Design review of an antibody Fv against a RimJ/RimL family N-acetyltransferase

The target is a RimJ/RimL family protein N-acetyltransferase from Actinomycetes.

Target sequence: MTEADFSVKPTLAGALVRLEPMSEEHFEGLWRATSEPEVARLTGSHGEITAARAREWVATRAQTTDRLDLAVVDLATGECVGEVVLNDWSPEDGRCNFRILLGEAGRGRGLGAEATRLIVGYGFERLGLHRIGLTVFAFNPRARRAYEKVGFVAEGVERDALCWEGRRYDSVWMSILAPEWSRHRGFPDAETG

Starting Fv, numbered sequentially along each chain: VH: EVQLQQPGPVLVKPGPSVKISCKASGFTFRFQLMHWVKQSHGKSLEWIGLVDPFDGSTYYNQQFKGKATLTVDTSSSTAYMDLNSLTSEDSAVYYCTRQEKFEPGLDVWGTGTTVTVSS VL: QIVLTQSPALMAASPGEKVTITCSVSSSVRTYPVHWYQQKSETSPKPWIYGTSNLASGVPVRFSGSGSGTSYSLTISSMEAEDAATYYCQQGSSYPLTFGGGTKLEIK

Predicted complex (target, then binder):
């Protein structure tokens, strides 16, 4: 079991997306995505952030040592359409939380599911995590289905977890464990190291 | 060691199809992207497309849609490319090549298969 | 699609000479990634430089890569006989993946 090293920021290659270390070149695409009202609703984000603060946040992701933030780049266009995140790392328990944010340009074409599969695979195979968890609001069954395709399993319901525009919504807890990911690989490795 | 083994030269007639194999060894086949590239004699490299062995999904260069079909057999760690409706324009060396998902670029290349379509 | 134009198409250099091969990109790509491959006669291409400036495993340190925007280059600080080959640049910023036309480098 290798020790987790979150200071390494990888490039992860999929068929539809490439996940890239967050940098200044991703700011415009990420800013566009985070400025969408639908993105605020899907992520339960109540606050506003200035462009200056957002640019600073983007500029500092590469220096973190306890989390991984990767830009989601749509390979058909070459543009950043969002981000994926492993955060809330517990080294002792070998676990992280997963988050994804995609603007409209990144939704509805399987990009989210692939991006999730790539960072989750990295989390188990290179970071040596045992557990990756997430929450998804009940009004987002499409995201829940994408997570189920990656192998996430529902664990419970956080009742009335979000108040949005005067209404209350449940959140669903989901997780995937390292032994479950290993079975998804389907083959023993031909070599180790 | 990481290897992509392809068959040796093939000579075929115009019209039917040919299927070229790419046998992988030394890595976990299901988790890497498999690309195919055409090199006509004395010419540059042309990207044909890719297949993801994870779920069999493909992405084609528009130029090769309808000409090439990319598939995988994960039980044998083998990628395949079918070229149909062969003409002399299909005579070339064909490479399979790997894109390792944690590294950029096409980092392992197959041995190449020379296809000659006699006109 | 993104077109890569390599220059020169053919060149020769004496041992010890500095060699620069260029790759012009038809529209600005992000600085990551432009890759370079070396191909010798009757062999498969070999990864040589990835991500614009990183040497692939086993590549001599006399090689370097640089560039941004629409202009990229591969440089050999001091030509050696074994460096005679054809070099291709490749962009992976968006599909379709595309290659330059190649630069054939010969030893004098």
């Amino acid at each position: 079991m290798t020790e987790a090293d979150f200071s390494v920021k990888p490039t992860l290659a999929g068929a539809l997306v490439r996940l890239e270390p967050m940098s200044e070149e991703h700011f415009e695409g990420l800013w566009r995505a985070t400025s969408e009202p639908e993105v605020a609703r899907l992520t339960g984000s109540h606050g506003e952030i200035t462009a200056a603060r957002a640019r600073e946040w983007v500029a500092t992701r590469a220096q973190t040592t306890d989390r991984l933030d990767l830009a989601v780049v749509d390979l058909a266009t070459g543009e950043c359409v969002g981000e994926v995140v492993l955060n809330d790392w517990s080294p002792e328990d070998g676990r992280c939380n997963f988050r994804i944010l995609l603007g409209e340009a990144g939704r509805g074409r399987g990009l989210g599911a692939e991006a999730t599969r790539l960072i989750v695979g990295y989390g188990f195979e290179r970071l040596g995590l045992h557990r990756i968890g997430l929450t998804v609001f009940a009004f987002n069954p499409r995201a829940r289905r994408a997570y189920e395709k990656v192998g996430f399993v529902a664990e419970g319901v956080e009742r009335d977890a979000l108040c949005w525009e005067g209404r209350r919504y449940d959140s669903v807890w989901m997780s995937i464990l390292a032994p479950e990911w290993s079975r998804h690989r389907g083959f023993p490795d031909a070599e180790t190291g | 060691e990481v290897q992509l083994q392809q068959p040796g030269p093939v000579l075929v007639k115009p019209g039917p199809s040919v299927k070229i194999s790419c046998k992988a060894s030394g890595f976990t086949f299901r988790f890497q992207l498999m690309h195919w590239v055409k090199q006509s004699h004395g010419k540059s490299l042309e990207w044909i497309g890719l297949v993801d062995p994870f779920d069999g999904s493909t992405y084609y260069n528009q130029q090769f849609k309808g000409k090439a079909t990319l598939t995988v057999d994960t039980s044998s760690s083998t990628a395949y490319m079918d070229l149909n409706s062969l003409t002399s324009e299909d005579s070339a060396v064909y490479y399979c090549t790997r894109q390792e998902k944690f590294e950029p670029g096409l980092d392992v290349w197959g041995t190449g298969t020379t296809v000659t379509v006699s006109s | 699609q993104i077109v890569l134009t390599q220059s020169p198409a053919l060149m020769a250099a004496s041992p010890g000479e500095k060699v620069t091969i260029t790759c012009s990109v038809s529209s600005s790509v992000r600085t990551y990634p432009v890759h370079w491959y070396q191909q010798k006669s009757e062999t498969s291409p070999k990864p040589w430089i990835y991500g614009t400036s990183n040497l692939a495993s086993g590549v001599p340190v006399r090689f370097s890569g640089s560039g941004s925007g629409t202009s990229y280059s591969l440089t050999i600080s001091s030509m050696e006989a074994e460096d005679a080959a054809t070099y291709y640049c490749q962009q992976g910023s968006s599909y379709p993946l595309t290659f330059g036309g190649g630069t054939k480098l010969e030893i004098k």

All structures and binding outcomes here are computed predictions, not measurements.

The first mutant combines P to L at position 104 of VH with T to N at position 31 of VL. VH P104 has no steady target contact, and VL T31 only grazes target E25. Computed binding drops sharply. The complex cannot be placed reliably, and the sparse original contacts do not explain why.

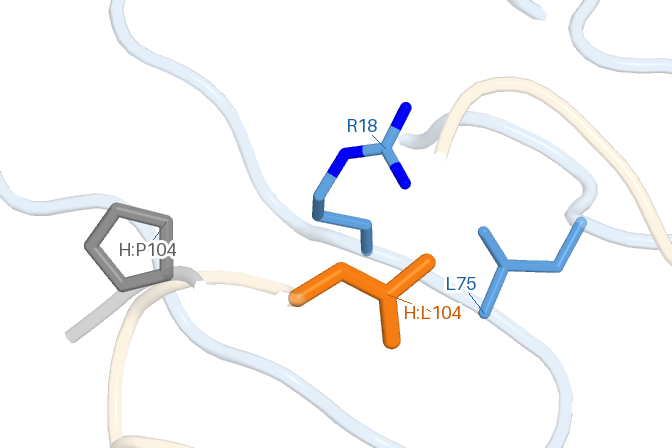
VH P to L at position 104, overlaid on the parent pose near target R18 and L75, with old side chain gray, new orange and target blue. Only one of the repeated predictions is pictured each time, with dashes for its possible hydrogen bonds; the discussion ignores those that don't recur across predictions.

The next mutant pairs S to R at position 57 with P to L at position 104, both in VH. Neither original residue touches the target consistently. The pair is predicted to be highly damaging, again leaving no reliable pose. Both mutants share VH L104, but neither tests it alone.

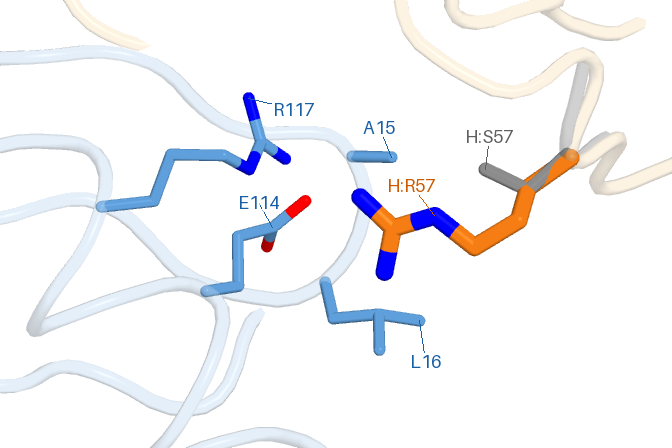
VH S to R at position 57, overlaid on the parent pose near target A15, L16, E114 and R117.

F to Y at position 31 of VH comes with R to S at position 30 of VL. VH F31 lies against target R185. VL R30 forms salt bridges with target E20 and E25, contacts V73 and hydrogen-bonds to the G78 backbone, despite the like charge of nearby R18. This mutant is predicted to bind much worse. VH Y31 adds a hydrogen bond to target R185, while VL S30 merely brushes E25, so the lost salt bridges are the likelier cause.

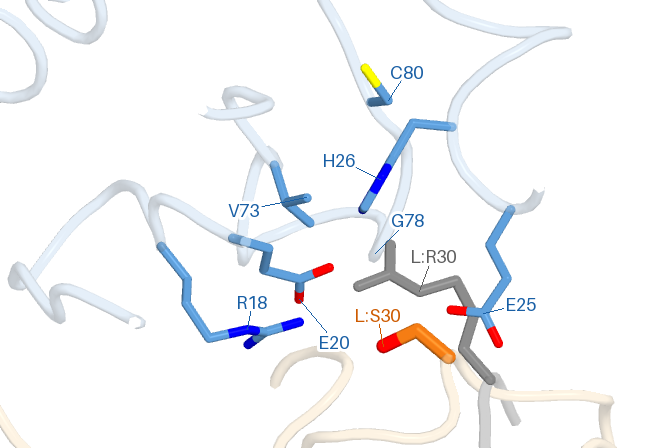
VL R to S at position 30, with target R18, E20, E25, V73 and G78.

Another mutant has L to E at position 50 of VH and P to V at position 33 of VL. VH L50 rests on target A15, and VL P33 grazes target R18. The combination is predicted to be strongly deleterious. No dependable pose emerges. A carboxylate probably suits the alanine's methyl group poorly, though the VL mutation may contribute.

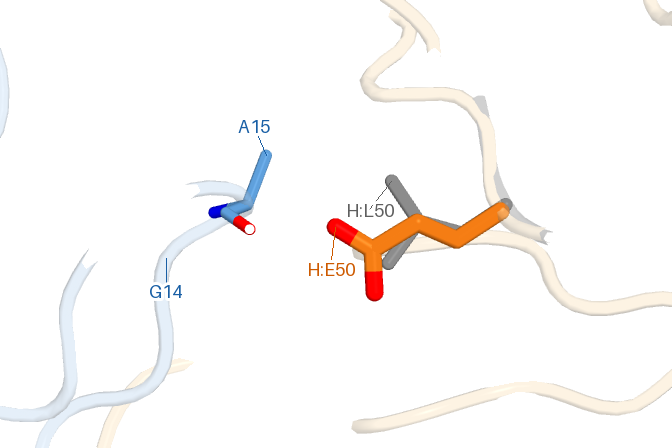
VH L to E at position 50, overlaid on the parent pose beside target G14 and A15.

P to S at position 53 of VH replaces a CDR-H2 residue with no steady target contact. Computed binding goes up, and this mutant becomes the parent. The serine makes no steady contact either, but VH K101 now reaches target L118, VH F102 reaches G121, and VH E103 forms a salt bridge with R126. VH K101 loses its salt bridge to target E125, and VL R30 leaves V73. Removing the rigid proline may let the loops settle differently.

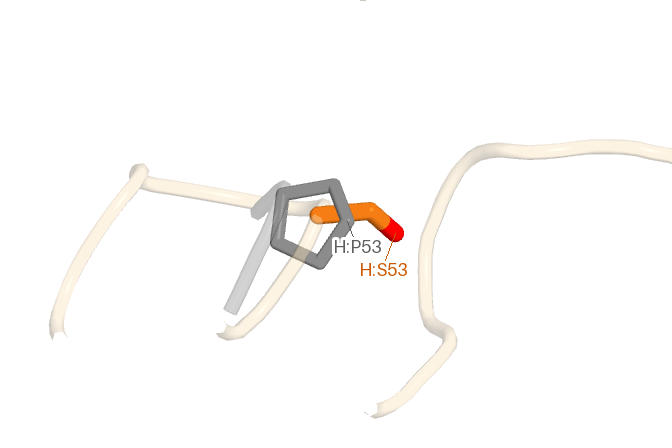
VH P to S at position 53, with no target residue close enough to draw.

R to Y at position 30 of VL replaces the arginine that pairs with target E20 and E25. The mutation is predicted to be very harmful. The pose becomes uncertain, plausibly because a bulky neutral ring cannot replace those charge pairs.

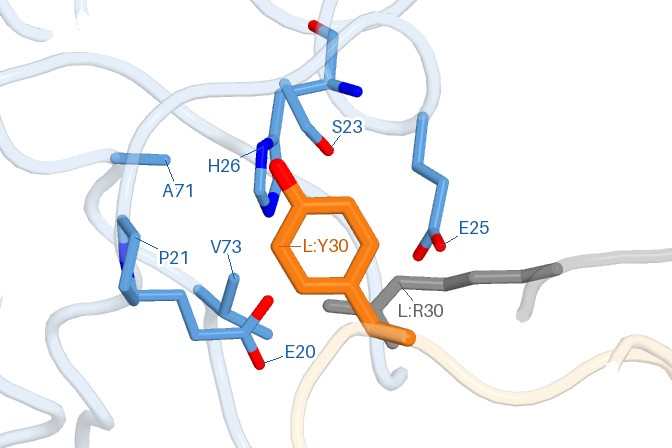
VL R to Y at position 30, overlaid on the parent pose near target E20, E25, H26 and V73.

R to G at position 30 of VL removes that same salt-bridging side chain entirely. Computed binding goes down, though less than with tyrosine. Glycine holds no steady contact, which suggests that losing the charge is costly even without a ring to accommodate.

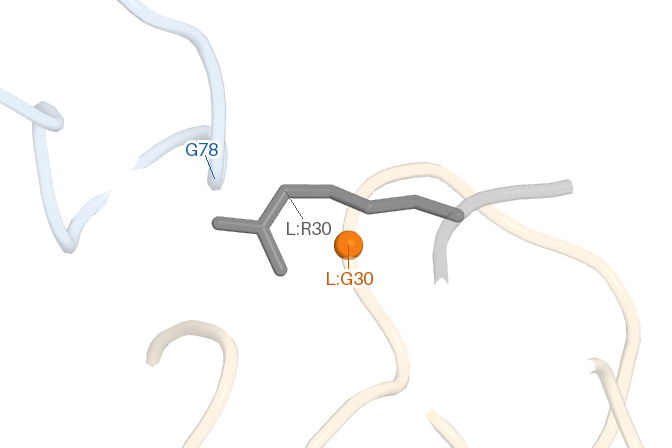
VL R to G at position 30 near target G78, with the parent overlaid on the new pose.

F to Y at position 31 of VH is now tested alone, adding a hydroxyl to the ring that lies against target R185. It is predicted to be deleterious. The tyrosine keeps that packing and gains no hydrogen bond, so the contacts offer little explanation.

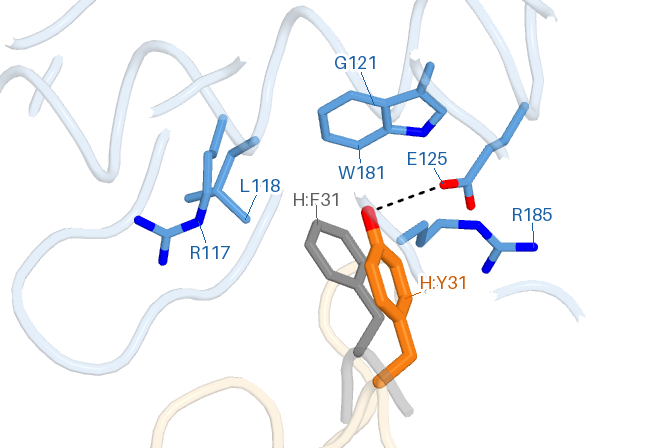
VH F to Y at position 31, with target R117, L118, W181 and R185.

L to P at position 50 of VH alters the residue resting on target A15. The mutant is predicted to bind far worse and has no trustworthy pose. Proline may both give up the nonpolar contact and distort the strand leading into CDR-H2.

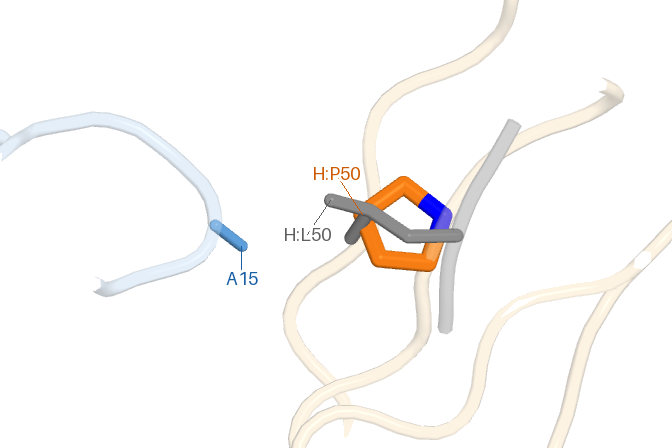
VH L to P at position 50, beside target A15.

Two VL mutations follow, R to G at position 30 and Y to G at position 95. VL R30 pairs with target E20 and E25. VL Y95 contacts target A15 and L75 and hydrogen-bonds to both backbones. Computed binding falls steeply, and no pose is convincing. The drop exceeds that for glycine at VL position 30 alone, suggesting that the tyrosine is a separate anchor.

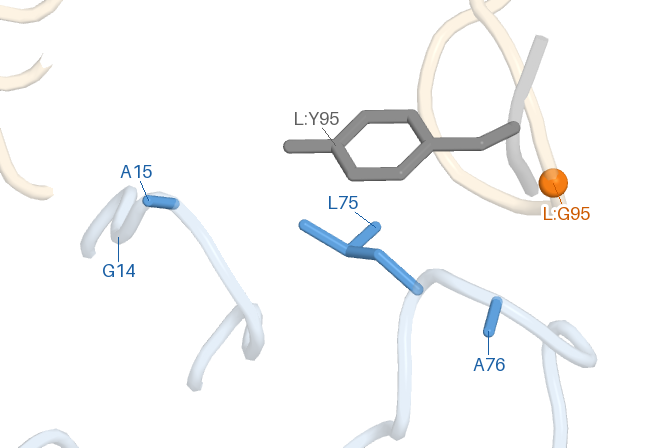
VL Y to G at position 95, overlaid on the parent pose near target G14, A15, L75 and A76.

In VH, R to T at position 30 accompanies S to R at position 57. VH R30 hydrogen-bonds to the backbone of target R185, and VH S57 skims A15. The pair is predicted to be advantageous and is carried forward. VH T30 only brushes target R185 and G186, while VH R57 lies across A15 and L16. Its long side chain may supply useful packing, and the threonine may ease repulsion near target R185, but the effects are not separated.

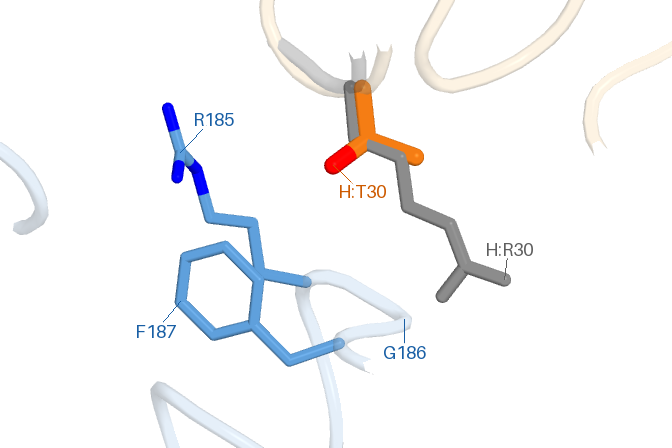
VH R to T at position 30, with target R185, G186 and F187.

R to V at position 57 of VH is combined with R to Y at position 30 of VL. VH R57 covers target A15 and L16, while VL R30 bonds to E20 and the G78 backbone. The predicted effect is severely damaging. The pose shifts, the valine scarcely reaches target A15 and L16, the tyrosine leans on E25, and VH F54 loses target H184. This tyrosine was already predicted to be very harmful alone, so the valine's share is unclear.

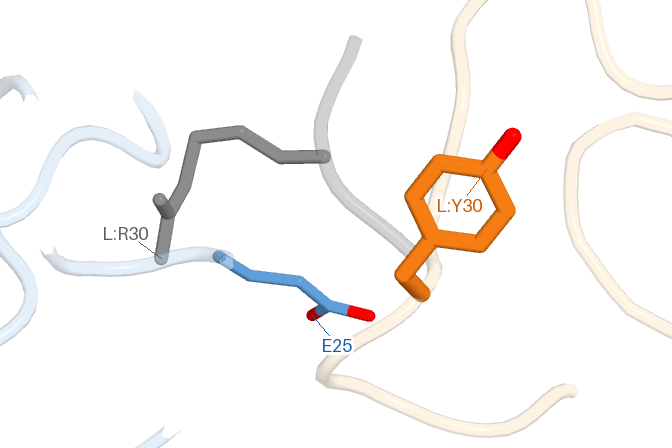
VL R to Y at position 30 near target E25, with the parent overlaid on the new pose.

P to L at position 104 of VH returns, alongside S to I at position 94 of VL. VH P104 has no steady contact, and VL S94 lightly touches target L75, T77 and G78. Together they are predicted to be beneficial, giving a new parent. VH L104 meets target T11 and VL I94 sits against G78, so added nonpolar contact is a plausible reason, though neither mutation is isolated. The leucine's poor early showings may reflect its partner mutations or the different parent.

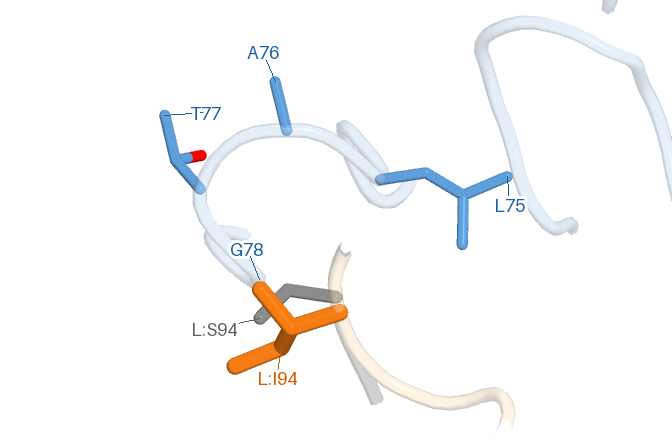
VL S to I at position 94, with target L75, A76, T77 and G78.

The next mutant has L to I at position 33 of VH and Y to F at position 32 of VL. VH L33 spans target A13, G14 and A15. VL Y32 hydrogen-bonds to target R18 and contacts R18 and E20. It is predicted to bind worse. VL F32 has no steady contact, and VH I33, Q99 and K101 all lose their packing against target A13. New salt bridges, VH D52 to target R117 and VH K101 to E125, apparently do not compensate.

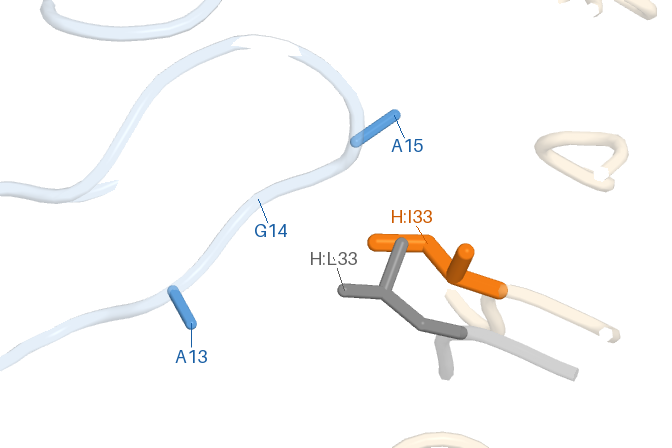
VH L to I at position 33, with target A13, G14 and A15.

F to Y at position 31 of VH is tried on this parent, where the ring contacts target R117, W181 and R185. The mutation is predicted to be neutral, and the parent stays. The tyrosine hydrogen-bonds to the target R117 backbone, but packing on that residue is lost, as is VH K101 packing on target A13. These changes may roughly cancel.

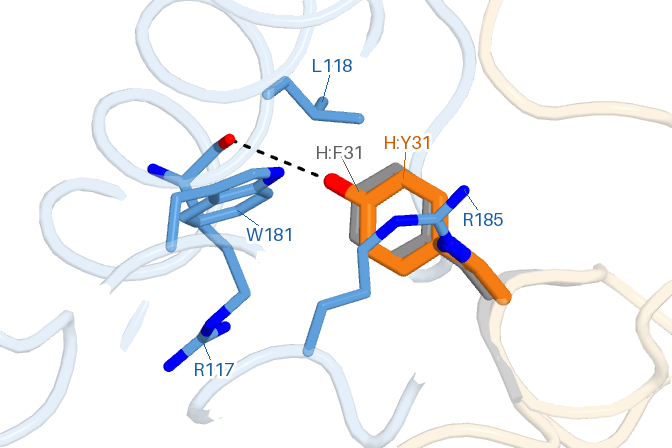
VH F to Y at position 31, with target R117, L118, W181 and R185.

F to H at position 102 of VH changes a ring nestled among target L12, G121, Y122, E125 and R126. Computed binding goes down heavily. Histidine retains only target Y122 and R126, hydrogen-bonding to the latter. VH Q99 and K101 lose packing on target A13, and K101 also loses L118, although VH D52 gains a salt bridge with R117. The smaller, more polar ring probably fills this site poorly.

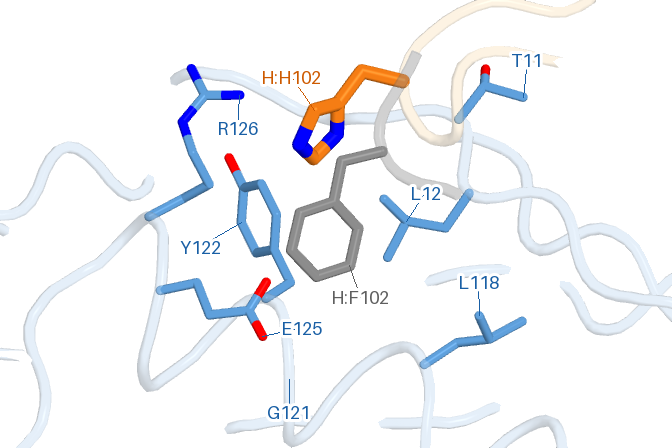
VH F to H at position 102, with target L12, G121, Y122, E125 and R126.

The best design carries P to S at position 53, R to T at position 30, S to R at position 57 and P to L at position 104 in VH, plus S to I at position 94 in VL. It is predicted to bind far better than the start, with a confidently modelled interface.

Final Fv: VH: EVQLQQPGPVLVKPGPSVKISCKASGFTFTFQLMHWVKQSHGKSLEWIGLVDSFDGRTYYNQQFKGKATLTVDTSSSTAYMDLNSLTSEDSAVYYCTRQEKFELGLDVWGTGTTVTVSS VL: QIVLTQSPALMAASPGEKVTITCSVSSSVRTYPVHWYQQKSETSPKPWIYGTSNLASGVPVRFSGSGSGTSYSLTISSMEAEDAATYYCQQGSIYPLTFGGGTKLEIK

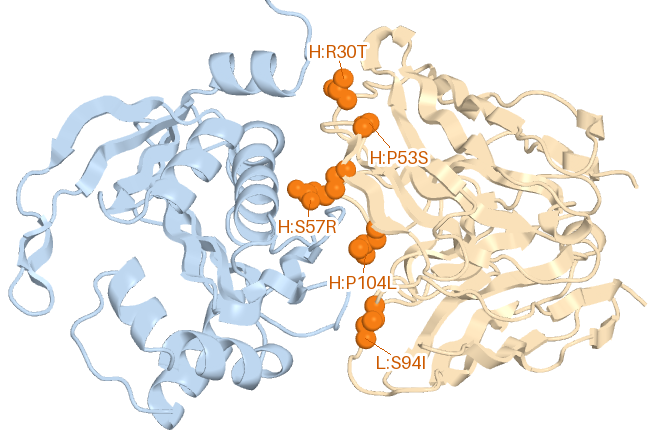
The final complex, with target pale blue, binder pale orange and side chains that differ from the start as orange spheres.

For this target, the predictions favor a nonpolar aromatic ring at VH 102, between target L12 and the helix bearing Y122, and a positive side chain at VL 30, facing target E20 and E25. They favor close coverage of target A13 to L16 by VH L33, L50, R57 and K101 and VL Y95, with VL Y32 hydrogen-bonding to target R18. VH F31 suits target W181 and R185, and tyrosine there brings no predicted gain. Serine is favored over proline at VH 53, while VH T30 with R57, and VH L104 with VL I94, are supported only as pairs.

The predictions argue against neutral replacements at VL 30, histidine at VH 102 and proline at VH 50. Glutamate at VH 50 and glycine at VL 95 also look unfavorable, though neither is tested alone. Extra hydrogen bonds or salt bridges do not appear to repay lost packing around target A13 and VH F102.